Nanobody recognition of an Aspergillus cyanovirin-N domain

An arginine in a loop is the only positively charged residue of the site considered here, which otherwise consists mostly of small and polar residues from a helix, strands and loops. The site belongs to a cyanovirin-N domain-containing protein from Aspergillus, and the binder is a nanobody. All structures and binding outcomes below are computational predictions, and none comes from an assay.

The target sequence, possibly a single domain of the protein, is: MSFQDSACNIYLDSDPGDTDRKTSLSATCNNDQGTGMTSQLKLDEALGNQDGRFSWDGQNFSNTARNVRLGMEQREPVLHAELKNESGEYTGSDTQLGEHVGNVDGQLRWNS

The starting nanobody is: EVQLVESGGGLVQAGGSLRLSCVASGIIDEDTSLAWYRQPPGNERDWVATISAGNIFRADSVKGRFTVSRDNAKNTLYLQMNSLEPEDTATYYCWDQDRRIWGQGTLVTVSS

Modelled complex:
Amino acid sequence: MSFQDSACNIYLDSDPGDTDRKTSLSATCNNDQGTGMTSQLKLDEALGNQDGRFSWDGQNFSNTARNVRLGMEQREPVLHAELKNESGEYTGSDTQLGEHVGNVDGQLRWNS
Amino acid sequence: EVQLVESGGGLVQAGGSLRLSCVASGIIDEDTSLAWYRQPPGNERDWVATISAGNIFRADSVKGRFTVSRDNAKNTLYLQMNSLEPEDTATYYCWDQDRRIWGQGTLVTVSS
């Protein structure tokens, strides 16, 4: 179910470009055969910014984010960022990735 | 600050076995992500295997031949290498992913 229970080497792959800012989650996930497979998932496909807070089922949060980082808190992958709110100010926000990302046969996938 | 020291490398005939050790100067526990990497002469450092939270991750090239384990009471990570081939010739490094530290390496030479 949650990817972190069968994955290692979990990190973010961020590109701080002006118009092409993207944040991907990278991990080495065990497939059903027990082989470690490198996999990536584009977080901007499902994660947005609503008034300075992470919003699932949104998109393109990276365009209004800064200081994007991944923390492992009590073995849980937590995404942290400063997100631009409606007043134009950046505020701290976090969200747990393990509730939304799984490992299916060595591939990172969105949970339904 | 934690240091990692590898040992157990040497010259071995093809088809033989070696057991490498990596001793940490600080506490390691079941939550510490520890890995083995290897650098063949004149080449880049390649991932070999990881042990994290009771899970084992292995590259396809060593699956079935190499086994990683740890003894937390001795702060030691092991790599058991069986059915060695000349292509396994490399300097083997221990890596603590959480602390982002490398050991000094131990040379393994596999002769025909």
């Amino acid at each position: 179910m949650s990817f972190q229970d069968s994955a290692c080497n979990i990190y973010l792959d961020s590109d701080p470009g002006d118009t092409d800012r993207k944040t991907s989650l990278s991990a080495t996930c065990n497939n059903d055969q027990g082989t470690g497979m490198t996999s990536q998932l584009k977080l901007d496909e499902a994660l947005g910014n609503q008034d300075g807070r992470f919003s699932w089922d949104g998109q393109n949060f990276s365009n209004t984010a800064r200081n994007v980082r991944l923390g492992m808190e009590q073995r849980e992958p937590v995404l942290h960022a400063e997100l631009k709110n409606e007043s134009g100010e950046y505020t701290g926000s976090d969200t747990q990735l393990g509730e939304h990302v799984g490992n299916v046969d060595g591939q990172l996938r969105w949970n339904s | 600050e934690v240091q990692l020291v590898e040992s157990g490398g040497g010259l071995v005939q093809a088809g033989g076995s070696l057991r490498l050790s990596c001793v940490a100067s600080g506490i390691i526990d079941e939550d510490t992500s520890l890995a083995w990497y290897r650098q063949p002469p004149g080449n880049e450092r390649d991932w070999v295997a990881t042990i994290s939270a009771g899970n084992i991750f292995r590259a396809d090239s060593v699956k079935g031949r190499f086994t990683v384990s740890r003894d937390n009471a001795k702060n030691t990570l092991y790599l058991q290498m069986n059915s060695l081939e000349p292509e396994d010739t490399a300097t083997y490094y221990c890596w603590d992913q959480d602390r982002r530290i490398w050991g000094q390496g131990t040379l393994v030479t596999v002769s025909s």

Numbering is sequential along each chain and follows no antibody scheme. Each design adds mutations to the best binder so far, called the reference. The first reference is the starting nanobody, which cannot be placed reliably on the target.

What N55->Q/I56->L does, in the binder's CDR2 loop, is boost predicted binding. Q55 hydrogen-bonds to the backbone of target D5, and the backbone of L56 to target N30. The longer glutamine may bring its amide within reach of the helix, although the mutations cannot be credited separately. Both are carried forward.

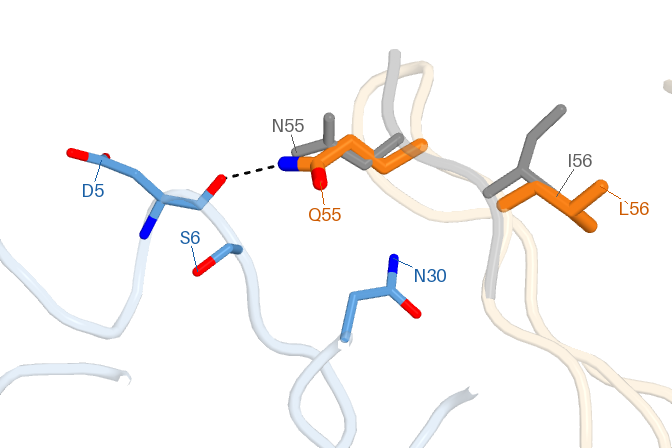
N55->Q/I56->L beside target D5, S6 and N30, with old side chains in gray, new ones in orange and target residues in blue. Here and below, any dashes link polar atoms that lie close in one sampled model; the description keeps to bonds found in a majority of the models.

The binder bearing R58->K/Q97->L is predicted to engage the target about as tightly as the reference does. In CDR2, K58 keeps the backbone pairing with target G36. In CDR3, L97 still lies against target N9 but lacks the glutamine's hydrogen bond, which therefore seems dispensable. The reference is unchanged.

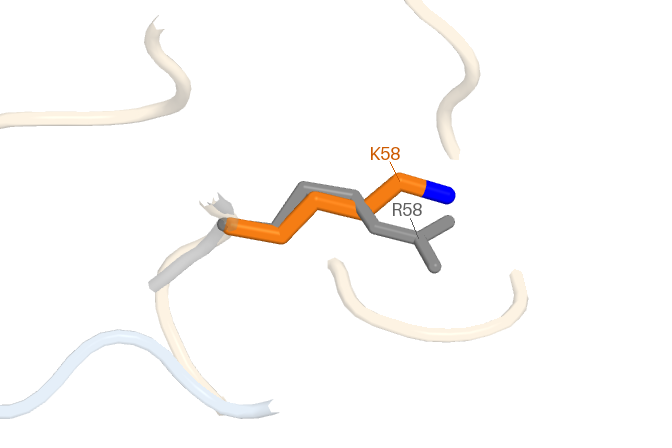
The binder's R58->K mutation, with no target residue near enough to draw.

After L56->S/R58->Q, the binder shows a large loss in predicted affinity. Its backbone bonds to target N30 and G36 give way to an uncertain placement. Serine and glutamine offer the same backbone groups, so the side chains may matter by holding CDR2 in shape.

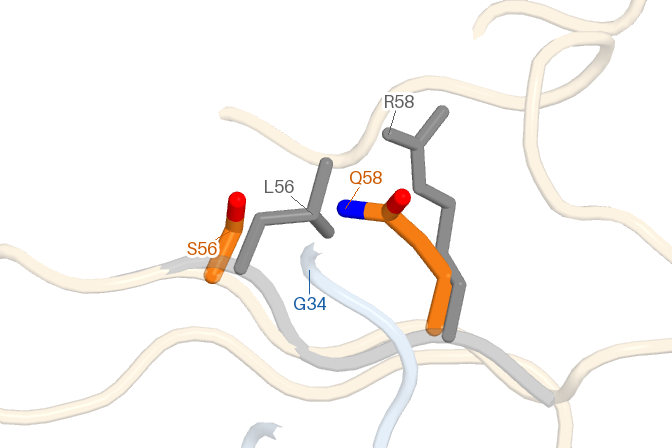
L56->S/R58->Q beside target G34.

The effect of D31->L/T50->R/F57->L is to reduce predicted binding sharply, leaving no dependable pose. In the reference, D31 in CDR1 grazes target R75, T50 rests on target C8, and F57 covers target S6, A7, C8 and N30. A long, charged arginine may fit poorly against C8, but any of these mutations could contribute.

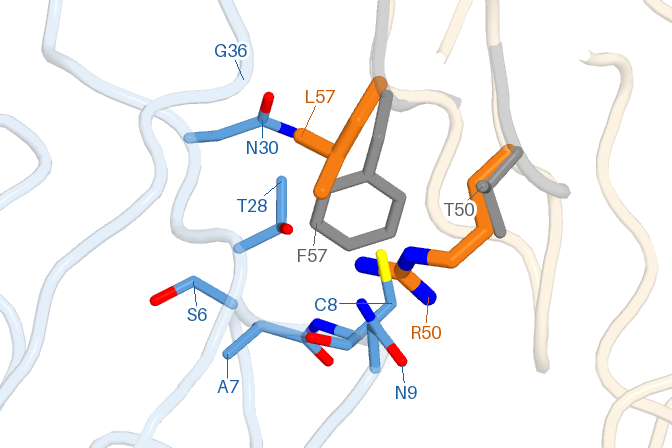
T50->R/F57->L laid onto the earlier pose, near target S6 to N9, T28, N30 and G36.

With S52->T/L56->T, the binder is expected to hold the target far less tightly than the reference does. S52 previously brushed target C8 and L56 bonded to target N30, whereas the variant has no settled position. Threonine branches close to the backbone, which might disturb the loop at either site.

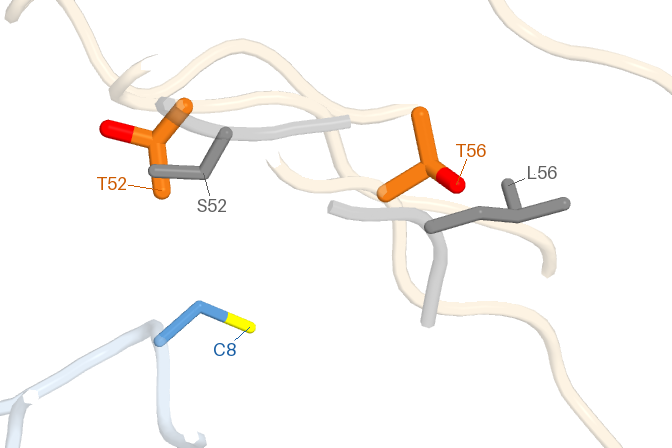
S52->T/L56->T beside target C8.

After S52->M/F57->I, the binder shows a large gain in computed affinity. M52 packs against target A7, where serine only brushed C8, and I57 retains the contacts with target A7, C8 and N30 while releasing S6. Elsewhere, the binder's D31 backbone bonds to target R75, and framework residues Y37 and W47 engage target N9 and C8, respectively, while binder Q55 and Q97 lose their bonds to D5 and N9. A flexible nonpolar chain beside a compact one may let the whole face settle more closely. This design becomes the reference.

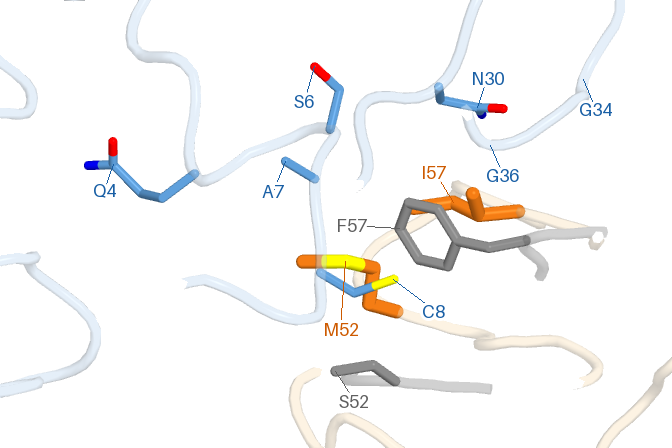
S52->M/F57->I among target Q4, S6, A7, C8, N30, G34 and G36.

What T32->W/R58->Y/R99->N does is strengthen predicted binding. The mutated positions offer little explanation: residue 32 still skims target R75, residue 58 still pairs with the backbone of target G34 and G36, and residue 99 makes no lasting contact. Binder M52 gains packing on target D5, while I57 leaves target C8 and K63 loses a hydrogen bond to target T35. The mutations are carried forward together.

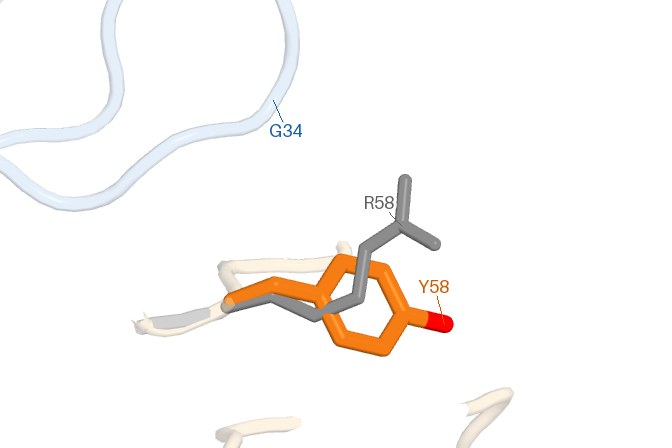
R58->Y beside target G34.

The binder bearing D29->F/R100->N is modelled to engage the target about as tightly as the reference, which stays in place. F29, in CDR1, gives up the aspartate's salt bridge with target R75, and position 100 has no stable contact before or after. That salt bridge thus appears to be inessential.

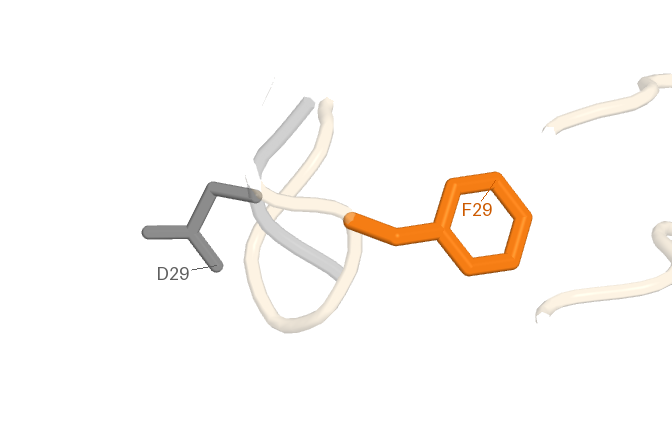
D29->F, with the old binder laid onto the new pose and no target residue near enough to draw.

After M52->Q/Q55->R, predicted affinity falls steeply and the binder cannot be placed with confidence. In the reference, M52 packs against target D5, while Q55 rests on target S6 and hydrogen-bonds to N30. Added polarity at 52, or added length and charge at 55, may be unsuited to this patch beside the helix.

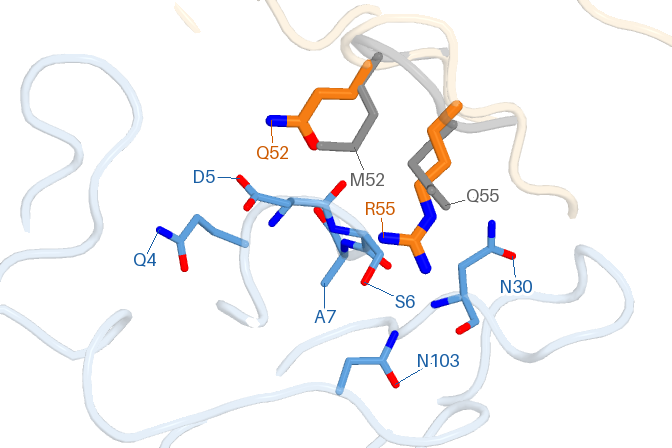
M52->Q/Q55->R laid onto the earlier pose, near target Q4 to A7, N30 and N103.

G54->E essentially leaves predicted binding as it was. Neither residue at this CDR2 position makes a persistent contact, although binder M52 gains packing on target S6. There seems to be room for a charged side chain, but the mutation is not retained.

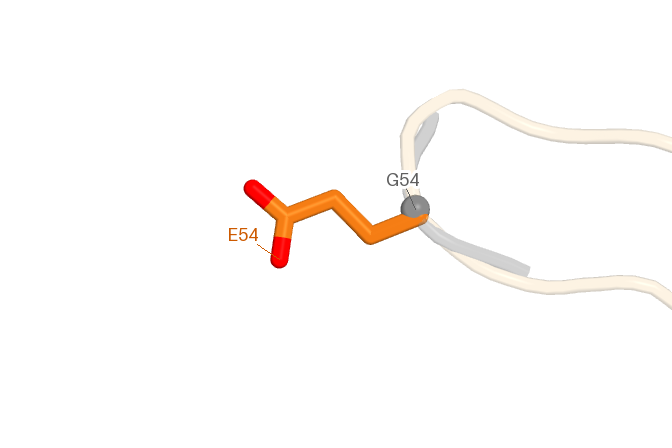
The binder's G54->E mutation, with no target residue near enough to draw.

The binder carrying I57->Y/D98->Y is predicted to engage the target far less tightly than the reference does. Y57 adds target S6 and C8 to the isoleucine's contacts and bonds to the backbone of A7, and binder M52 also reaches C8. However, Y98 in CDR3 forfeits a salt bridge with target R75, and binder Y37 and W47 lose their hold around target C8 and N9. The lost charge pair, displacement of the framework by the ring at 57, or both could be responsible.

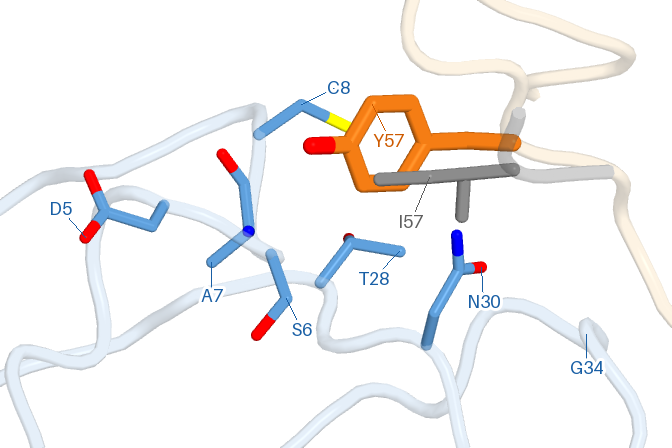
I57->Y among target D5 to C8, T28, N30 and G34.

After D29->G/A53->N/I57->Q, the binder shows a large loss in expected affinity and has no well-defined pose. The mutations replace the salt-bridge partner of target R75, an alanine grazing target D5, and the isoleucine lying on target A7 and N30. Since losing D29 was tolerated earlier, a polar amide at 57 is a plausible cause, though not an isolated one.

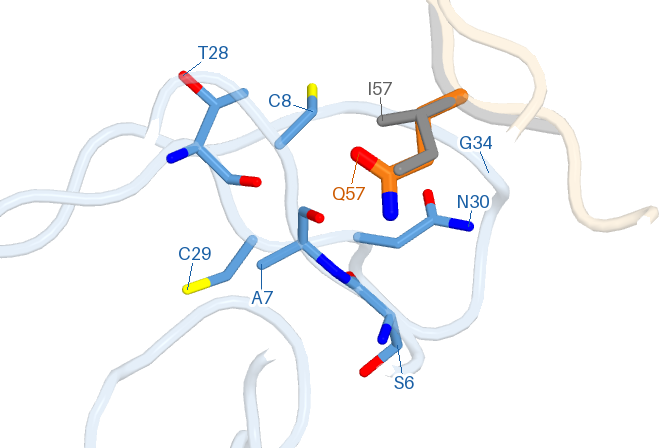
I57->Q laid onto the earlier pose, near target S6 to C8, T28 to N30 and G34.

What D31->I/I57->W does is reduce predicted binding. W57 spreads beyond target A7 and N30 to S6, C8, G34 and G36, and bonds to the backbone of T28. Binder W32, Q55 and K63 also gain contacts. Yet the backbone bonds from binder residue 31 to target R75 and from L56 to target N30 disappear, suggesting that wider coverage does not make up for a disturbed fit.

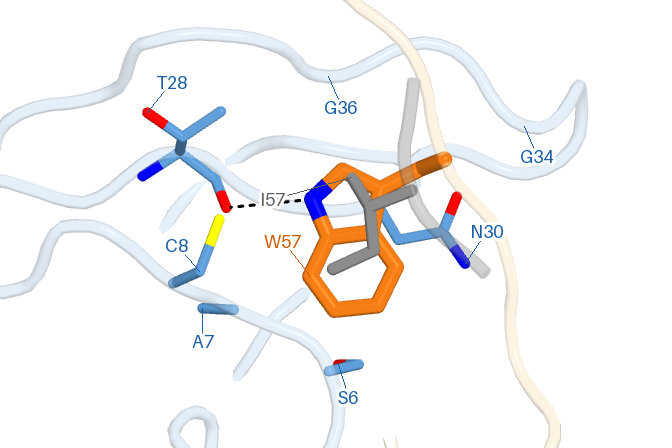
I57->W among target S6 to C8, T28, N30, G34 and G36.

With D31->N/Y58->V, the binder is computed to hold the target far less tightly, and its placement becomes unreliable. Both original residues bond through their backbones, D31 to target R75 and Y58 to target G34 and G36, so the contacts do not explain why these side chains matter.

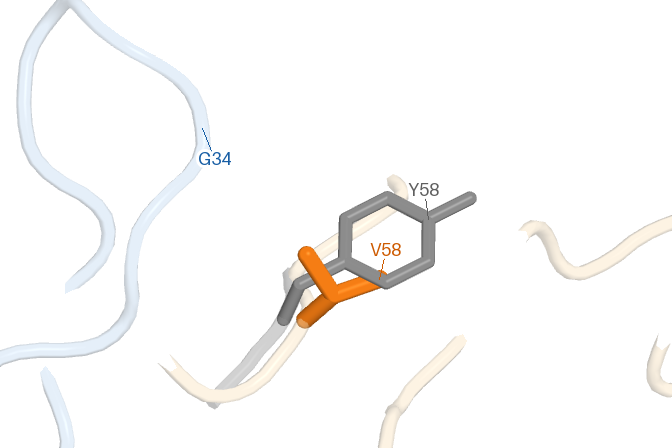
Y58->V laid onto the earlier pose, beside target G34.

After W32->A, the binder shows a gain in predicted affinity over the reference. Alanine, like tryptophan, makes only glancing contact with target R75, and the backbone bond from binder D31 to that arginine is lost. The gain belongs to this mutation alone, although the contacts do not account for it. A small side chain may simply be easier to accommodate in CDR1. This design becomes the reference.

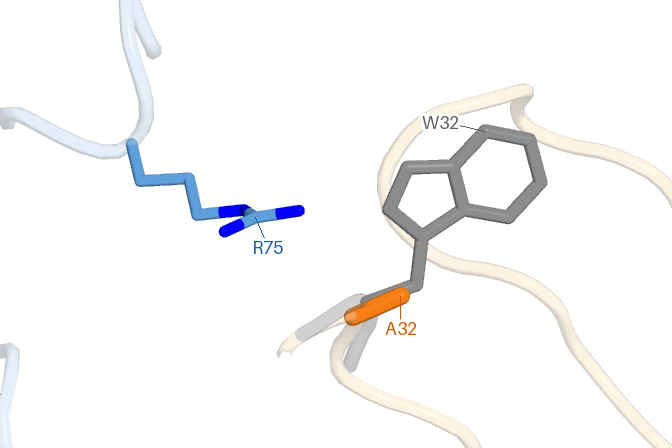
W32->A beside target R75.

The effect of D29->E/M52->I is to weaken predicted binding. E29 keeps the charge but not the salt bridge with target R75, which instead pairs with binder D31 and packs against D98. I52 only skims target Q4, D5 and A7, where methionine packed on D5. The shorter, branched chain may reach the helix less well.

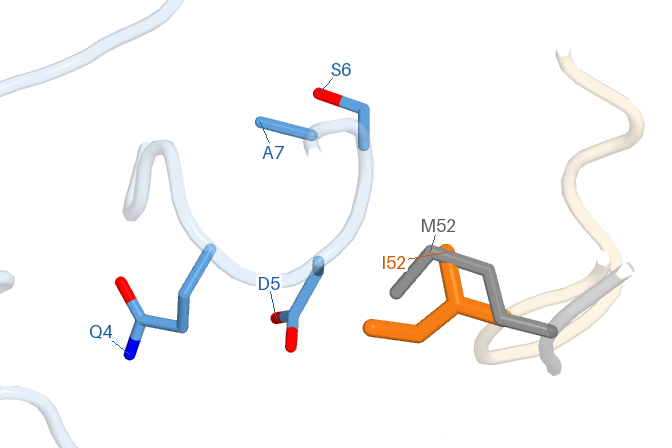
M52->I beside target Q4, D5, S6 and A7.

The binder bearing D31->Y/T50->I/I57->T is predicted to engage the target far less tightly than the reference does, and no trustworthy pose emerges. Previously D31 grazed target R75, T50 lay on target C8, and I57 on target A7 and N30. Extra bulk at 31 or 50, or less nonpolar surface at 57, could each spoil the fit.

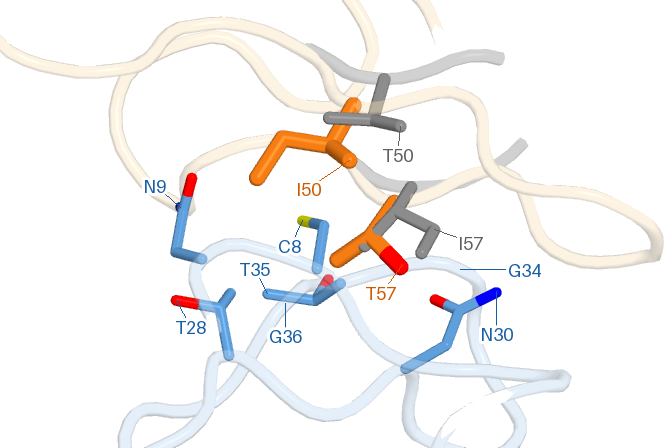
T50->I/I57->T laid onto the earlier pose, near target C8, N9, T28, N30 and G34 to G36.

After D29->V/M52->Q, computed affinity drops sharply. The salt bridge to target R75 and the packing on target D5 give way to an undefined placement. Both designs containing Q52 fare very poorly, whereas D29 was once replaced without evident cost, which points to the loss of methionine as the likelier cause.

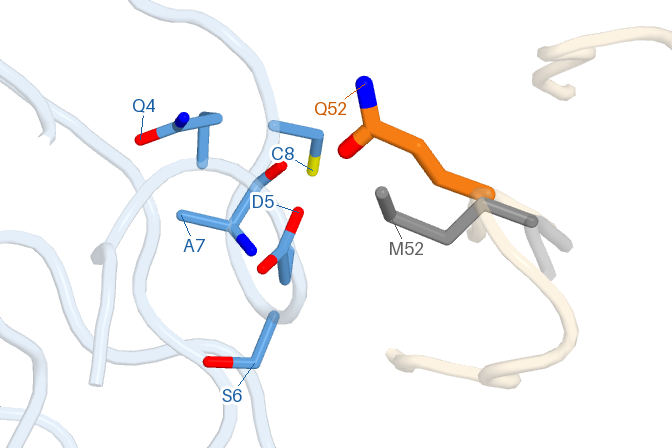
M52->Q laid onto the earlier pose, near target Q4 to C8.

The best design overall is the one produced by W32->A. It differs from the start by T32->A/S52->M/N55->Q/I56->L/F57->I/R58->Y/R99->N and is predicted to bind far better, through a confidently modelled interface.

Its sequence is: EVQLVESGGGLVQAGGSLRLSCVASGIIDEDASLAWYRQPPGNERDWVATIMAGQLIYADSVKGRFTVSRDNAKNTLYLQMNSLEPEDTATYYCWDQDNRIWGQGTLVTVSS

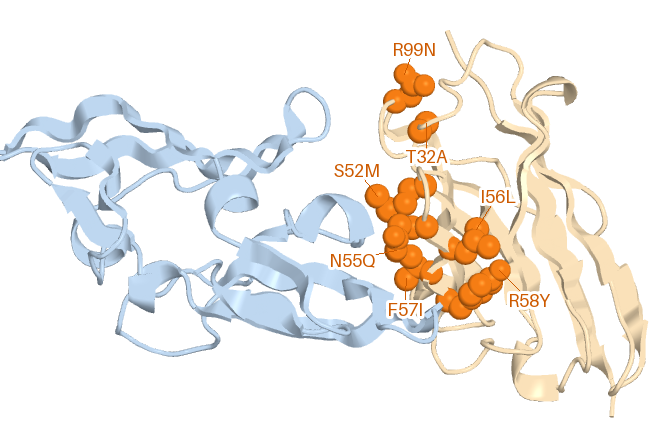
The whole final complex, with the target in pale blue, the binder in pale orange and side chains that differ from the start as orange spheres.

The predictions favor a binder whose CDR2 carries the interface. They prefer a flexible, nonpolar methionine at 52 against target D5, a glutamine at 55 reaching target S6 and N30, and a compact, hydrophobic isoleucine at 57 on target A7 and N30. A small threonine at 50 rests on target C8. Binder L56 and Y58 bond through their backbones to target N30, G34 and G36, and arginine or lysine can also sustain backbone pairing at 58. The framework extends this surface, with Y37 bonding to target N9, W47 covering target C8, N9, T28 and G36, and D60 and K63 meeting target Q33 to T35. Binder aspartates 29 and 98 pair with target R75, although the former appears replaceable, and alanine is preferred to tryptophan nearby at 32.

The predictions disfavor designs with glutamine or a branched residue at 52, serine or threonine at 56, larger residues at 50, and polar or aromatic residues at 57, although each of these was tested only alongside other mutations. At 57 in particular, the modelled preference is for a side chain that leaves the neighbouring backbone and framework contacts intact, even when a larger one touches more of the target.